# Swapping side chains on a minibinder against ribonuclease VapC

The target was ribonuclease VapC from Cytophagales, possibly a single domain of it: MGAEYLADTNAVIDLVLGRLPLVSAEWLDQRLDQQLVALSVITRIELLTKIEPATEYAFMQSFVQSVEVFPLDEPVVQQTIRLRQQHRIKLPDAIIAATALVHGLPLLTRNAADFQKITGLVVVDPHDPAQLPAR

The starting design was a helical minibinder of 90 residues: QDEEEAELEAIAKTLGMPADHAGYLINYRRYKRLEVERARYGGDLESEEAREVEREYRDVRANLERMARFAAKHAGPEAVRAMVEVVVSQ

A model of the two together, with the target as the first chain:
């Protein structure tokens, strides 16, 4: 079974740090357990950039190894170029949005304003339980 | 949003703890505050204020359990014990 959502970097951080509403955190935990959540390689990079303390790095590396990580391949590169030509969007966000578009996945992000003008991109805010599909 | 992240980073730096430990500590402190506030109602949930406190108390307790399970999954049960010990010592 393939991924059904792409999570942005902040969605992962908010889950780990206990910042999501409980209903949202449980919803996301369930999808992670079922291998239904993927990451962009940009999110992998951002999550693993902080190398201290070594215990935090190992913890985050274990998490990243447990999920599908989509590469910055040619389709994603081309989509990123188009997004940057059409929108004032920061390069990391453009790569994340492009990854979601190429793979046909909703993007889990609290920053809907950054992405809402991108045609064809479905944005779901995990901080708003009403946006999450019922089980 | 950014304010809470800054608070977590400040706590982690000041106490020399990992950010996930700081996240657990913040939620644990909220849990303890709610525990005191909840006790004021003595189990009487007629008022909306009492129901809101009870709901928040149950949610934060469940979230602490969830965070502990997440840490056990990715860092092992020793990591959970260590995190709890650091938090309780604060």
């Amino acid at each position: 079974m393939g991924a059904e959502y792409l999570a942005d970097t902040n969605a992962v951080i908010d889950l780990v740090l206990g910042r999501l509403p409980l209903v949202s955190a449980e919803w996301l935990d369930q999808r992670l357990d079922q291998q239904l959540v993927a990451l962009s390689v940009i999110t992998r990079i951002e999550l693993l950039t902080k190398i201290e303390p070594a215990t935090e790095y190992a913890f985050m590396q274990s998490f990243v190894q447990s999920v599908e990580v989509f590469p910055l391949d040619e389709p994603v590169v081309q989509q990123t170029i188009r997004l940057r030509q059409q929108h004032r969007i920061k390069l990391p966000d453009a790569i994340i949005a492009a990854t979601a578009l190429v793979h046909g996945l909703p993007l889990l992000t609290r920053n809907a304003a950054d992405f809402q003008k991108i045609t064809g991109l479905v944005v779901v805010d995990p901080h708003d339980p009403a946006q999450l599909p019922a089980r | 949003q950014d304010e809470e992240e800054a608070e977590l980073e400040a706590i982690a730096k000041t106490l020399g703890m990992p950010a996930d430990h700081a996240g657990y500590l913040i939620n644990y402190r909220r849990y303890k505050r709610l525990e005191v506030e909840r006790a004021r109602y003595g189990g009487d949930l007629e008022s909306e204020e009492a129901r809101e406190v009870e709901r928040e108390y149950r949610d934060v307790r469940a979230n602490l359990e969830r965070m502990a399970r997440f840490a056990a999954k990715h860092a092992g049960p020793e990591a959970v014990r260590a995190m709890v010990e650091v938090v309780v010592s604060q």

All structures and binding outcomes here came from prediction, not measurement.

The binder's third helix made most of the contacts. Its F70 and H74 lay against target F59 and F63, its M67 covered target L17 and G18, and its R66 and K73 paired with target D29 and D33. The first helix passed target L17 and R19, and the second began near target E56. Each variant was made from the best design so far, called the working design, and compared with it.

## A19K

A19K left the design a stronger predicted binder and was kept. In the binder's second helix, A19 had made a backbone hydrogen bond to target E56, whereas lysine only grazed target L17, K50 and E52. These contacts did not explain the gain.

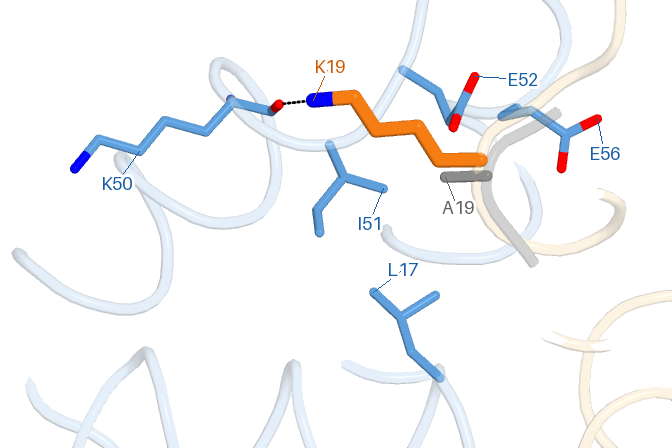
A19K, with the old side chain in gray, the new one in orange and target L17, K50, I51, E52 and E56 in blue. Throughout, dashed lines are the polar contacts of just the one model drawn; the description keeps to bonds found in a majority of the models.

## H74F

In the prediction, the H74F variant seemed to bind less strongly than the working design, so H74 stayed. Both rings rested on target F59, S62 and F63, but histidine's hydrogen bond to S62 gave way to a backbone one. Losing the polar ring may have mattered in this setting.

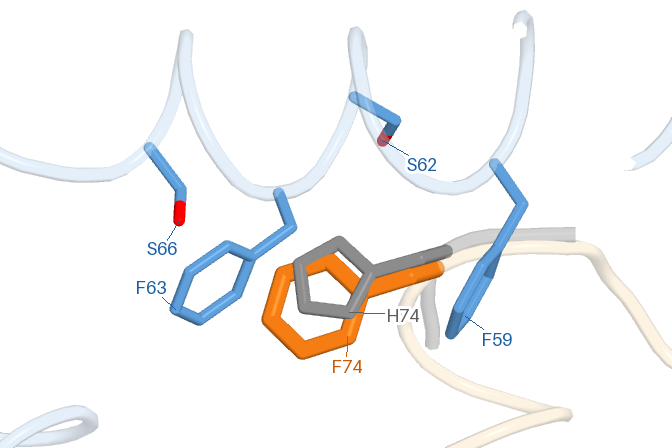
H74F beside target F59, S62, F63 and S66.

## A62W

For A62W, the computed call was far worse, and the swap was dropped. Alanine on the third helix had touched target L22. Tryptophan kept that contact and hydrogen-bonded to target E26, but binder E5 lost a salt bridge to target R19. The bulky ring may have disturbed how the binder sat.

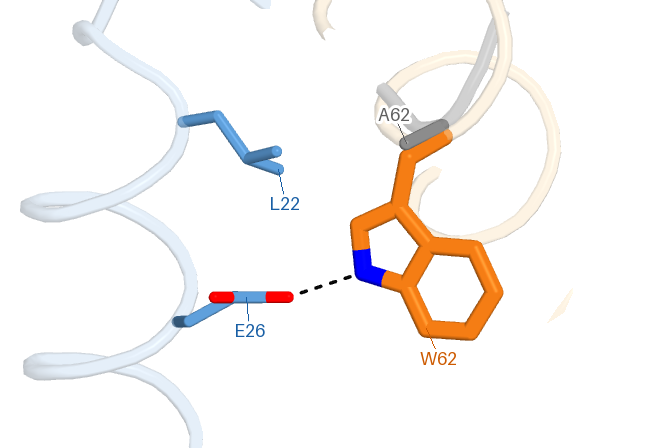
A62W beside target L22 and E26.

## D20R

The predicted binding outlook for D20R was positive, and it joined A19K in the working design. Aspartate on the second helix had put a negative charge near target E56. Arginine formed a salt bridge with that glutamate and lay against target V16 and F59. Relief of charge repulsion was a plausible reason for the gain.

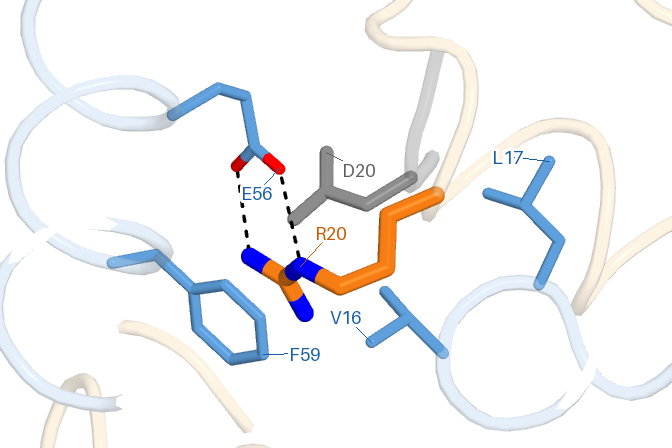
D20R among target V16, L17, E56 and F59.

## F70I and K73E

With F70I and K73E, the modelled binder held the target far less firmly, and neither swap was kept. F70 had nestled among target L15, V16, F59 and F63, while isoleucine merely brushed target D29. Binder E73 lost lysine's salt bridge to target D33. The binder also shifted, parting its L8 from target L17 and its R20 from target V16. Either swap, or both, could have been responsible.

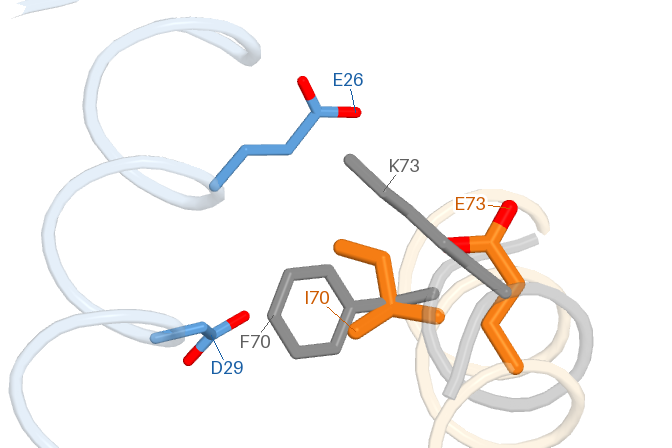
F70I and K73E near target E26 and D29, with the old binder laid onto the new pose.

## K19E

With K19E, predicted binding held steady, so K19 remained. Glutamate made fuller contact with target L17, and binder E5 gained a salt bridge to target R110. Since charge reversal was tolerated, the earlier benefit of lysine probably did not come from its positive charge.

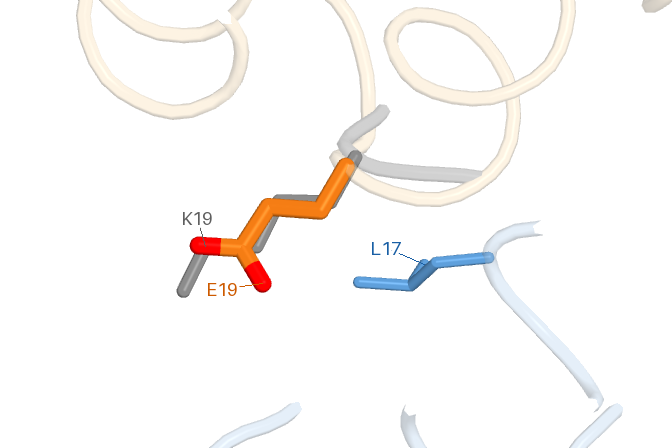
K19E beside target L17.

## R66V

R66V left the design a much weaker predicted binder and was discarded. Arginine had hydrogen-bonded to the backbone of target L15, lain along target A25 and paired with target D29. The short, nonpolar valine made no lasting contact. New salt bridges from binder R69 to target D29 and D33 did not compensate, suggesting that nearby charge was not enough.

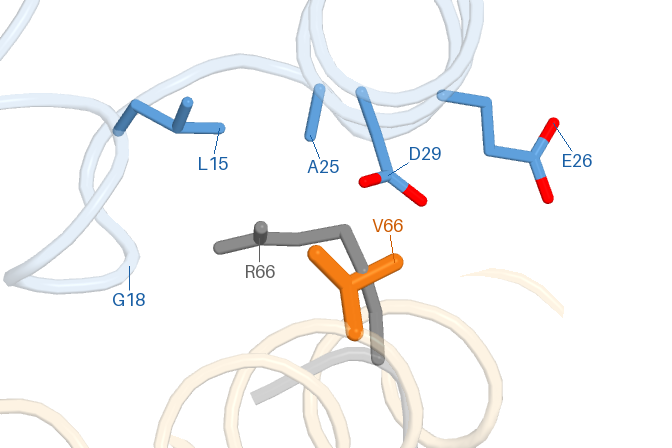
R66V with target L15, A25 and D29.

## R66Y

The R66Y variant appeared to bind far less strongly in the model and was set aside. Tyrosine reached target L15, A25 and D29 but lacked arginine's hydrogen bond and salt bridge. Binder K73 picked up target D29, while binder H74 let go of target S62. Filling the space apparently could not replace the polar bonds.

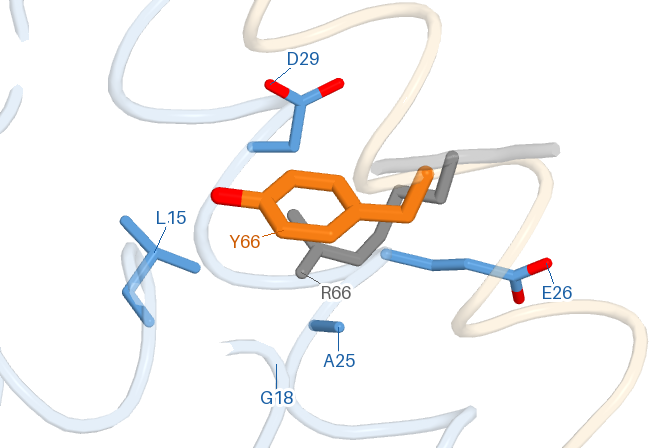
R66Y with target L15, A25 and D29.

## E5D

For E5D, the computed call was no real difference, and E5 stayed. Glutamate on the first helix had only skimmed target R19, whereas aspartate formed a salt bridge with it. Such pairs can add little when water competes for both charges.

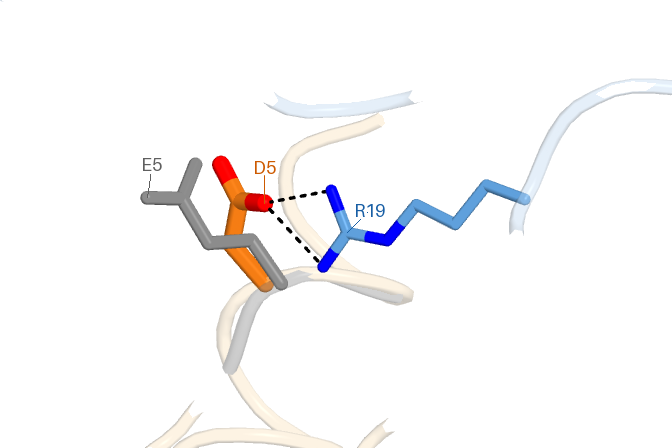
E5D beside target R19.

## R66H and M67E

The predicted outlook for R66H with M67E was strongly negative, and both were dropped. Histidine touched target A25 and D29 without arginine's polar bonds. Glutamate kept methionine's contact with target G18 but lost the hydrophobic L17. Binder K73 gained a salt bridge to target D29, but binder D59 left target L22 and binder H74 left target S62. The costs of the two swaps could not be separated.

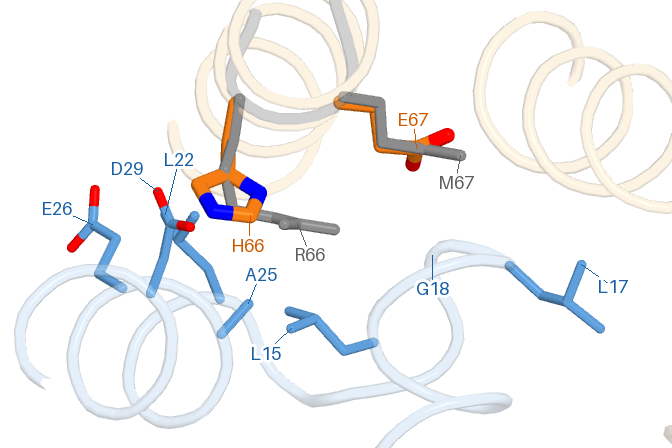
R66H and M67E with target L15, L17, G18, A25 and D29.

## E5K and R20Y

With E5K and R20Y, the binder was predicted to hold the target about as firmly, and neither was adopted. Binder K5 grazed target N10 and R19. Tyrosine kept arginine's contact with target F59 but not its salt bridge to target E56. New hydrogen bonds, from binder Q1 to target R110 and binder K19 to target E56, may have offset that loss.

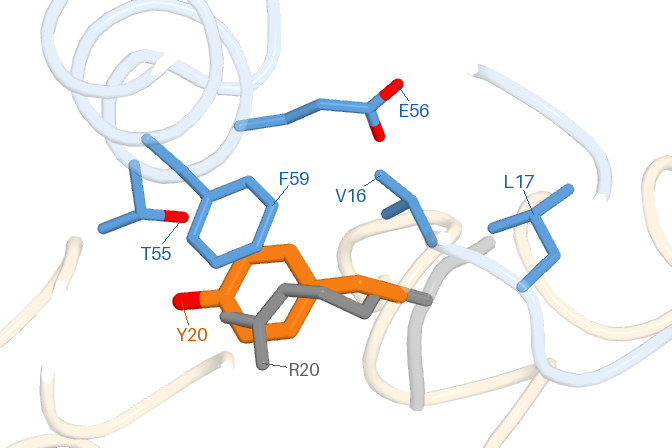
R20Y among target V16, L17, T55, E56 and F59.

## E5N

With E5N, computed binding was essentially unchanged, and the working design stood. Asparagine turned a glancing contact with target R19 into a hydrogen bond. As with aspartate, a better-defined contact here brought no evident benefit.

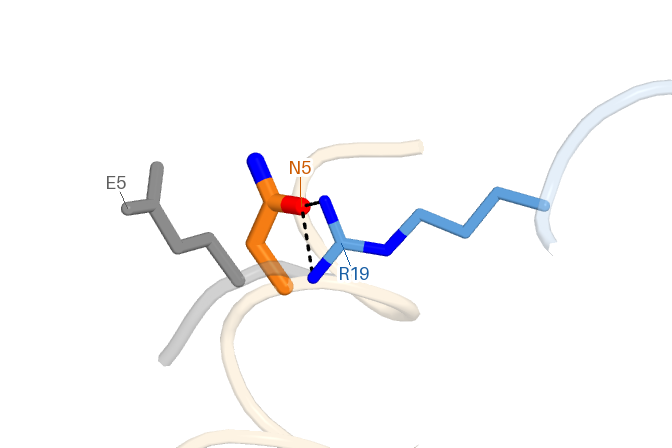
E5N beside target R19.

## R66I

R66I left the design a weaker predicted binder and was not kept. Isoleucine leaned on target A25 and E26, and binder N63 gained contact with target L22. Arginine's bonds to target L15 and D29 were again missing, which probably accounted for the decline.

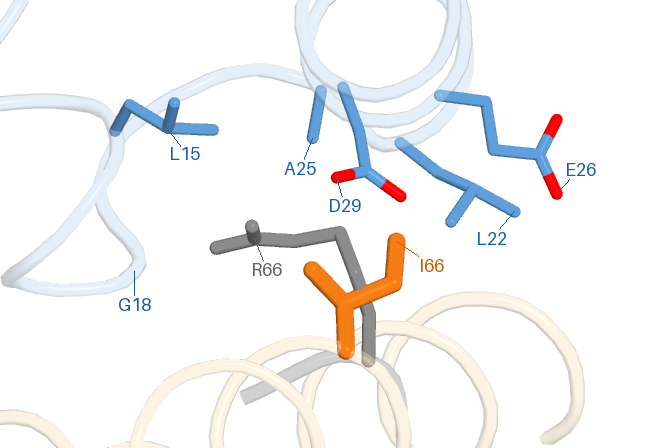
R66I with target L15, L22, A25, E26 and D29.

## R20V and R81V

The variant with R20V and R81V seemed, as modelled, to bind about as strongly as the working design, which was retained. Binder position 81, on the fourth helix, had no stable target contact before or after. V20 kept only target F59, while binder E4 engaged target R19 and neared the like-charged target D14. Together with the tyrosine variant, this suggested that removing aspartate from binder position 20 mattered more than adding a salt bridge, though both variants carried a second swap.

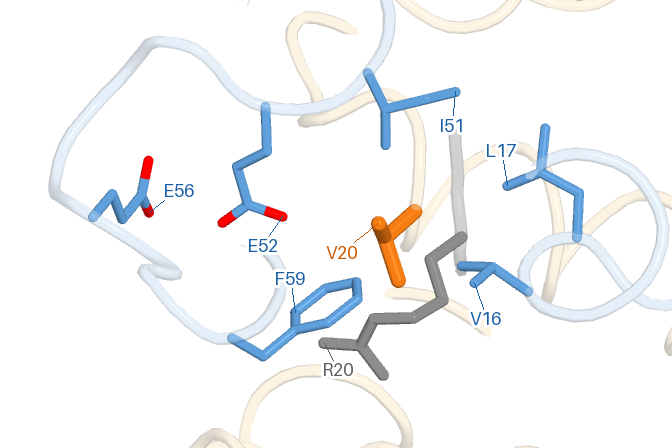
R20V among target V16, L17, E56 and F59.

## I26L

For I26L, the predicted call was no difference, and I26 stayed. Neither of these similar hydrophobic side chains on the second helix made sustained contact with the target.

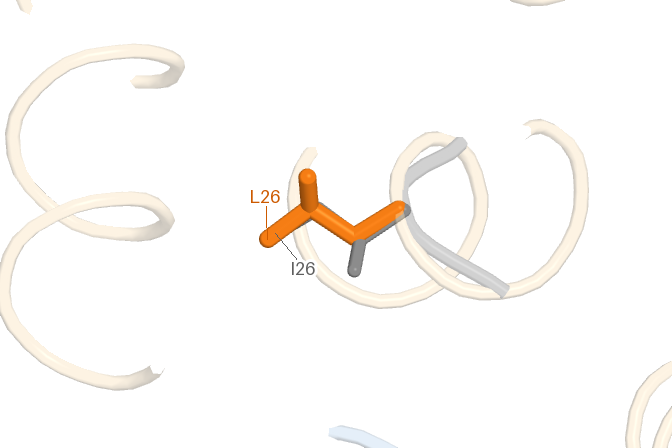
I26L, with no target residue near enough to be drawn.

## N27Y and H74E

The computed outlook for N27Y with H74E was sharply negative, and the pair was rejected. On the second helix, tyrosine preserved asparagine's hydrogen bond to the backbone of target G18. E74 still met target F59 and F63 and hydrogen-bonded to target S62, adding a bond to the F63 backbone. Target L17 lost binder M67 and gained binder K19. A charge against aromatic rings may have been costly, but neither swap was tested alone.

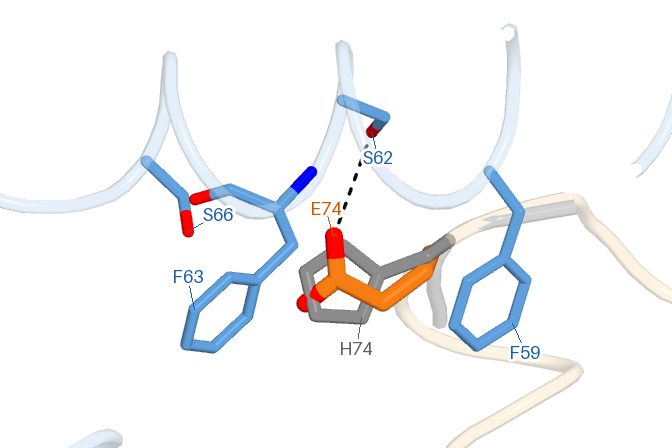
H74E beside target F59, S62, F63 and S66.

## L8I and H74F

With L8I and H74F, the modelled binder held the target more firmly, and both entered the working design. On the first helix, isoleucine kept leucine's contact with target L17 and added target R19, while binder E5 gained a salt bridge to target R110. F74 met target F59, S62 and F63, just as when it had fared worse alone. L8I might have outweighed it, or phenylalanine might have suited a binder now carrying I8 and R20. Neither swap could be credited separately.

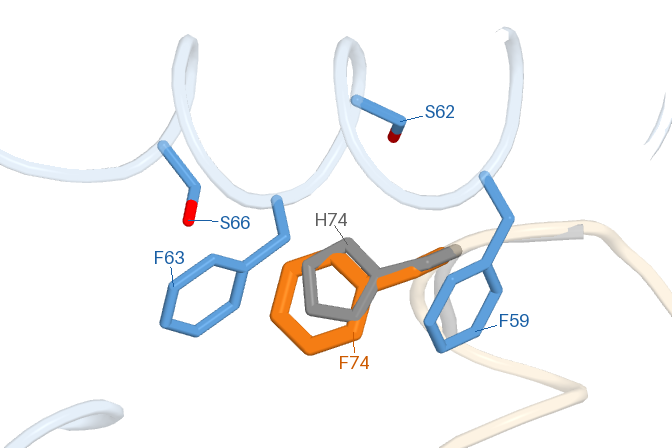
H74F beside target F59, S62, F63 and S66.

## R66I after L8I and H74F

With R66I in this background, predicted binding weakened again, so R66 stayed. Isoleucine once more traded arginine's polar bonds for contact with target A25 and E26. Binder R69 and F70 reached target D29, but F70 lost target V16 and F63, and binder N63 lost its hydrogen bond to target G18. Arginine may therefore also have helped to seat the helix.

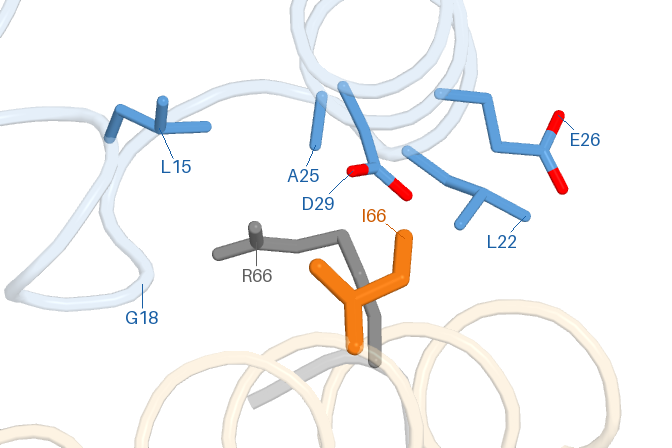
R66I with target L15, G18, A25, E26 and D29.

## The final design and what the target favored

The best design carried L8I, A19K, D20R and H74F. It was predicted to bind far better than the starting design, with a confidently modelled interface.

Its sequence was: QDEEEAEIEAIAKTLGMPKRHAGYLINYRRYKRLEVERARYGGDLESEEAREVEREYRDVRANLERMARFAAKFAGPEAVRAMVEVVVSQ

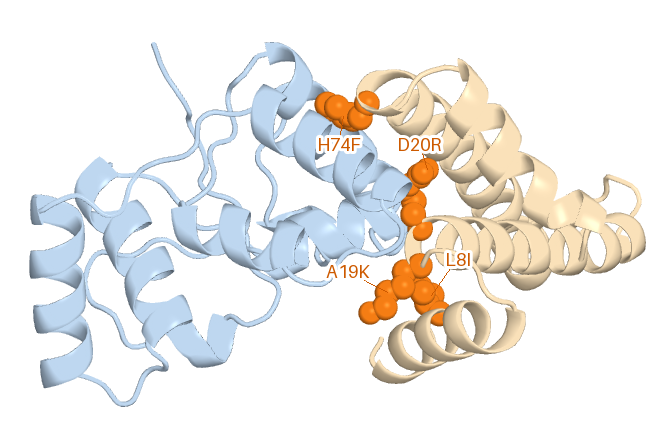
The final complex, with the target in pale blue, the binder in pale orange and the side chains changed from the start as orange spheres.

The predictions favored an interface carried by the binder's third helix. Arginine at position 66, reaching both target D29 and the backbone of target L15, beat every replacement tried. Aromatic F70 on the target's hydrophobic patch, nonpolar M67 beside target L17 and positive K73 opposite target D33 also appeared worth keeping, though each was changed only alongside another swap. Binder position 74 accommodated a ring against target F59 and F63, with phenylalanine succeeding only in company.

Elsewhere on the binder, the predictions favored a non-acidic residue at position 20 near target E56, preferred lysine to alanine at 19 with glutamate about equal to lysine, and were largely indifferent to the swaps at 5, 26 and 81. They argued against replacing R66, placing bulky tryptophan at 62 and, less certainly, putting glutamate at 67, 73 or 74, where the binder faced hydrophobic or acidic target surface.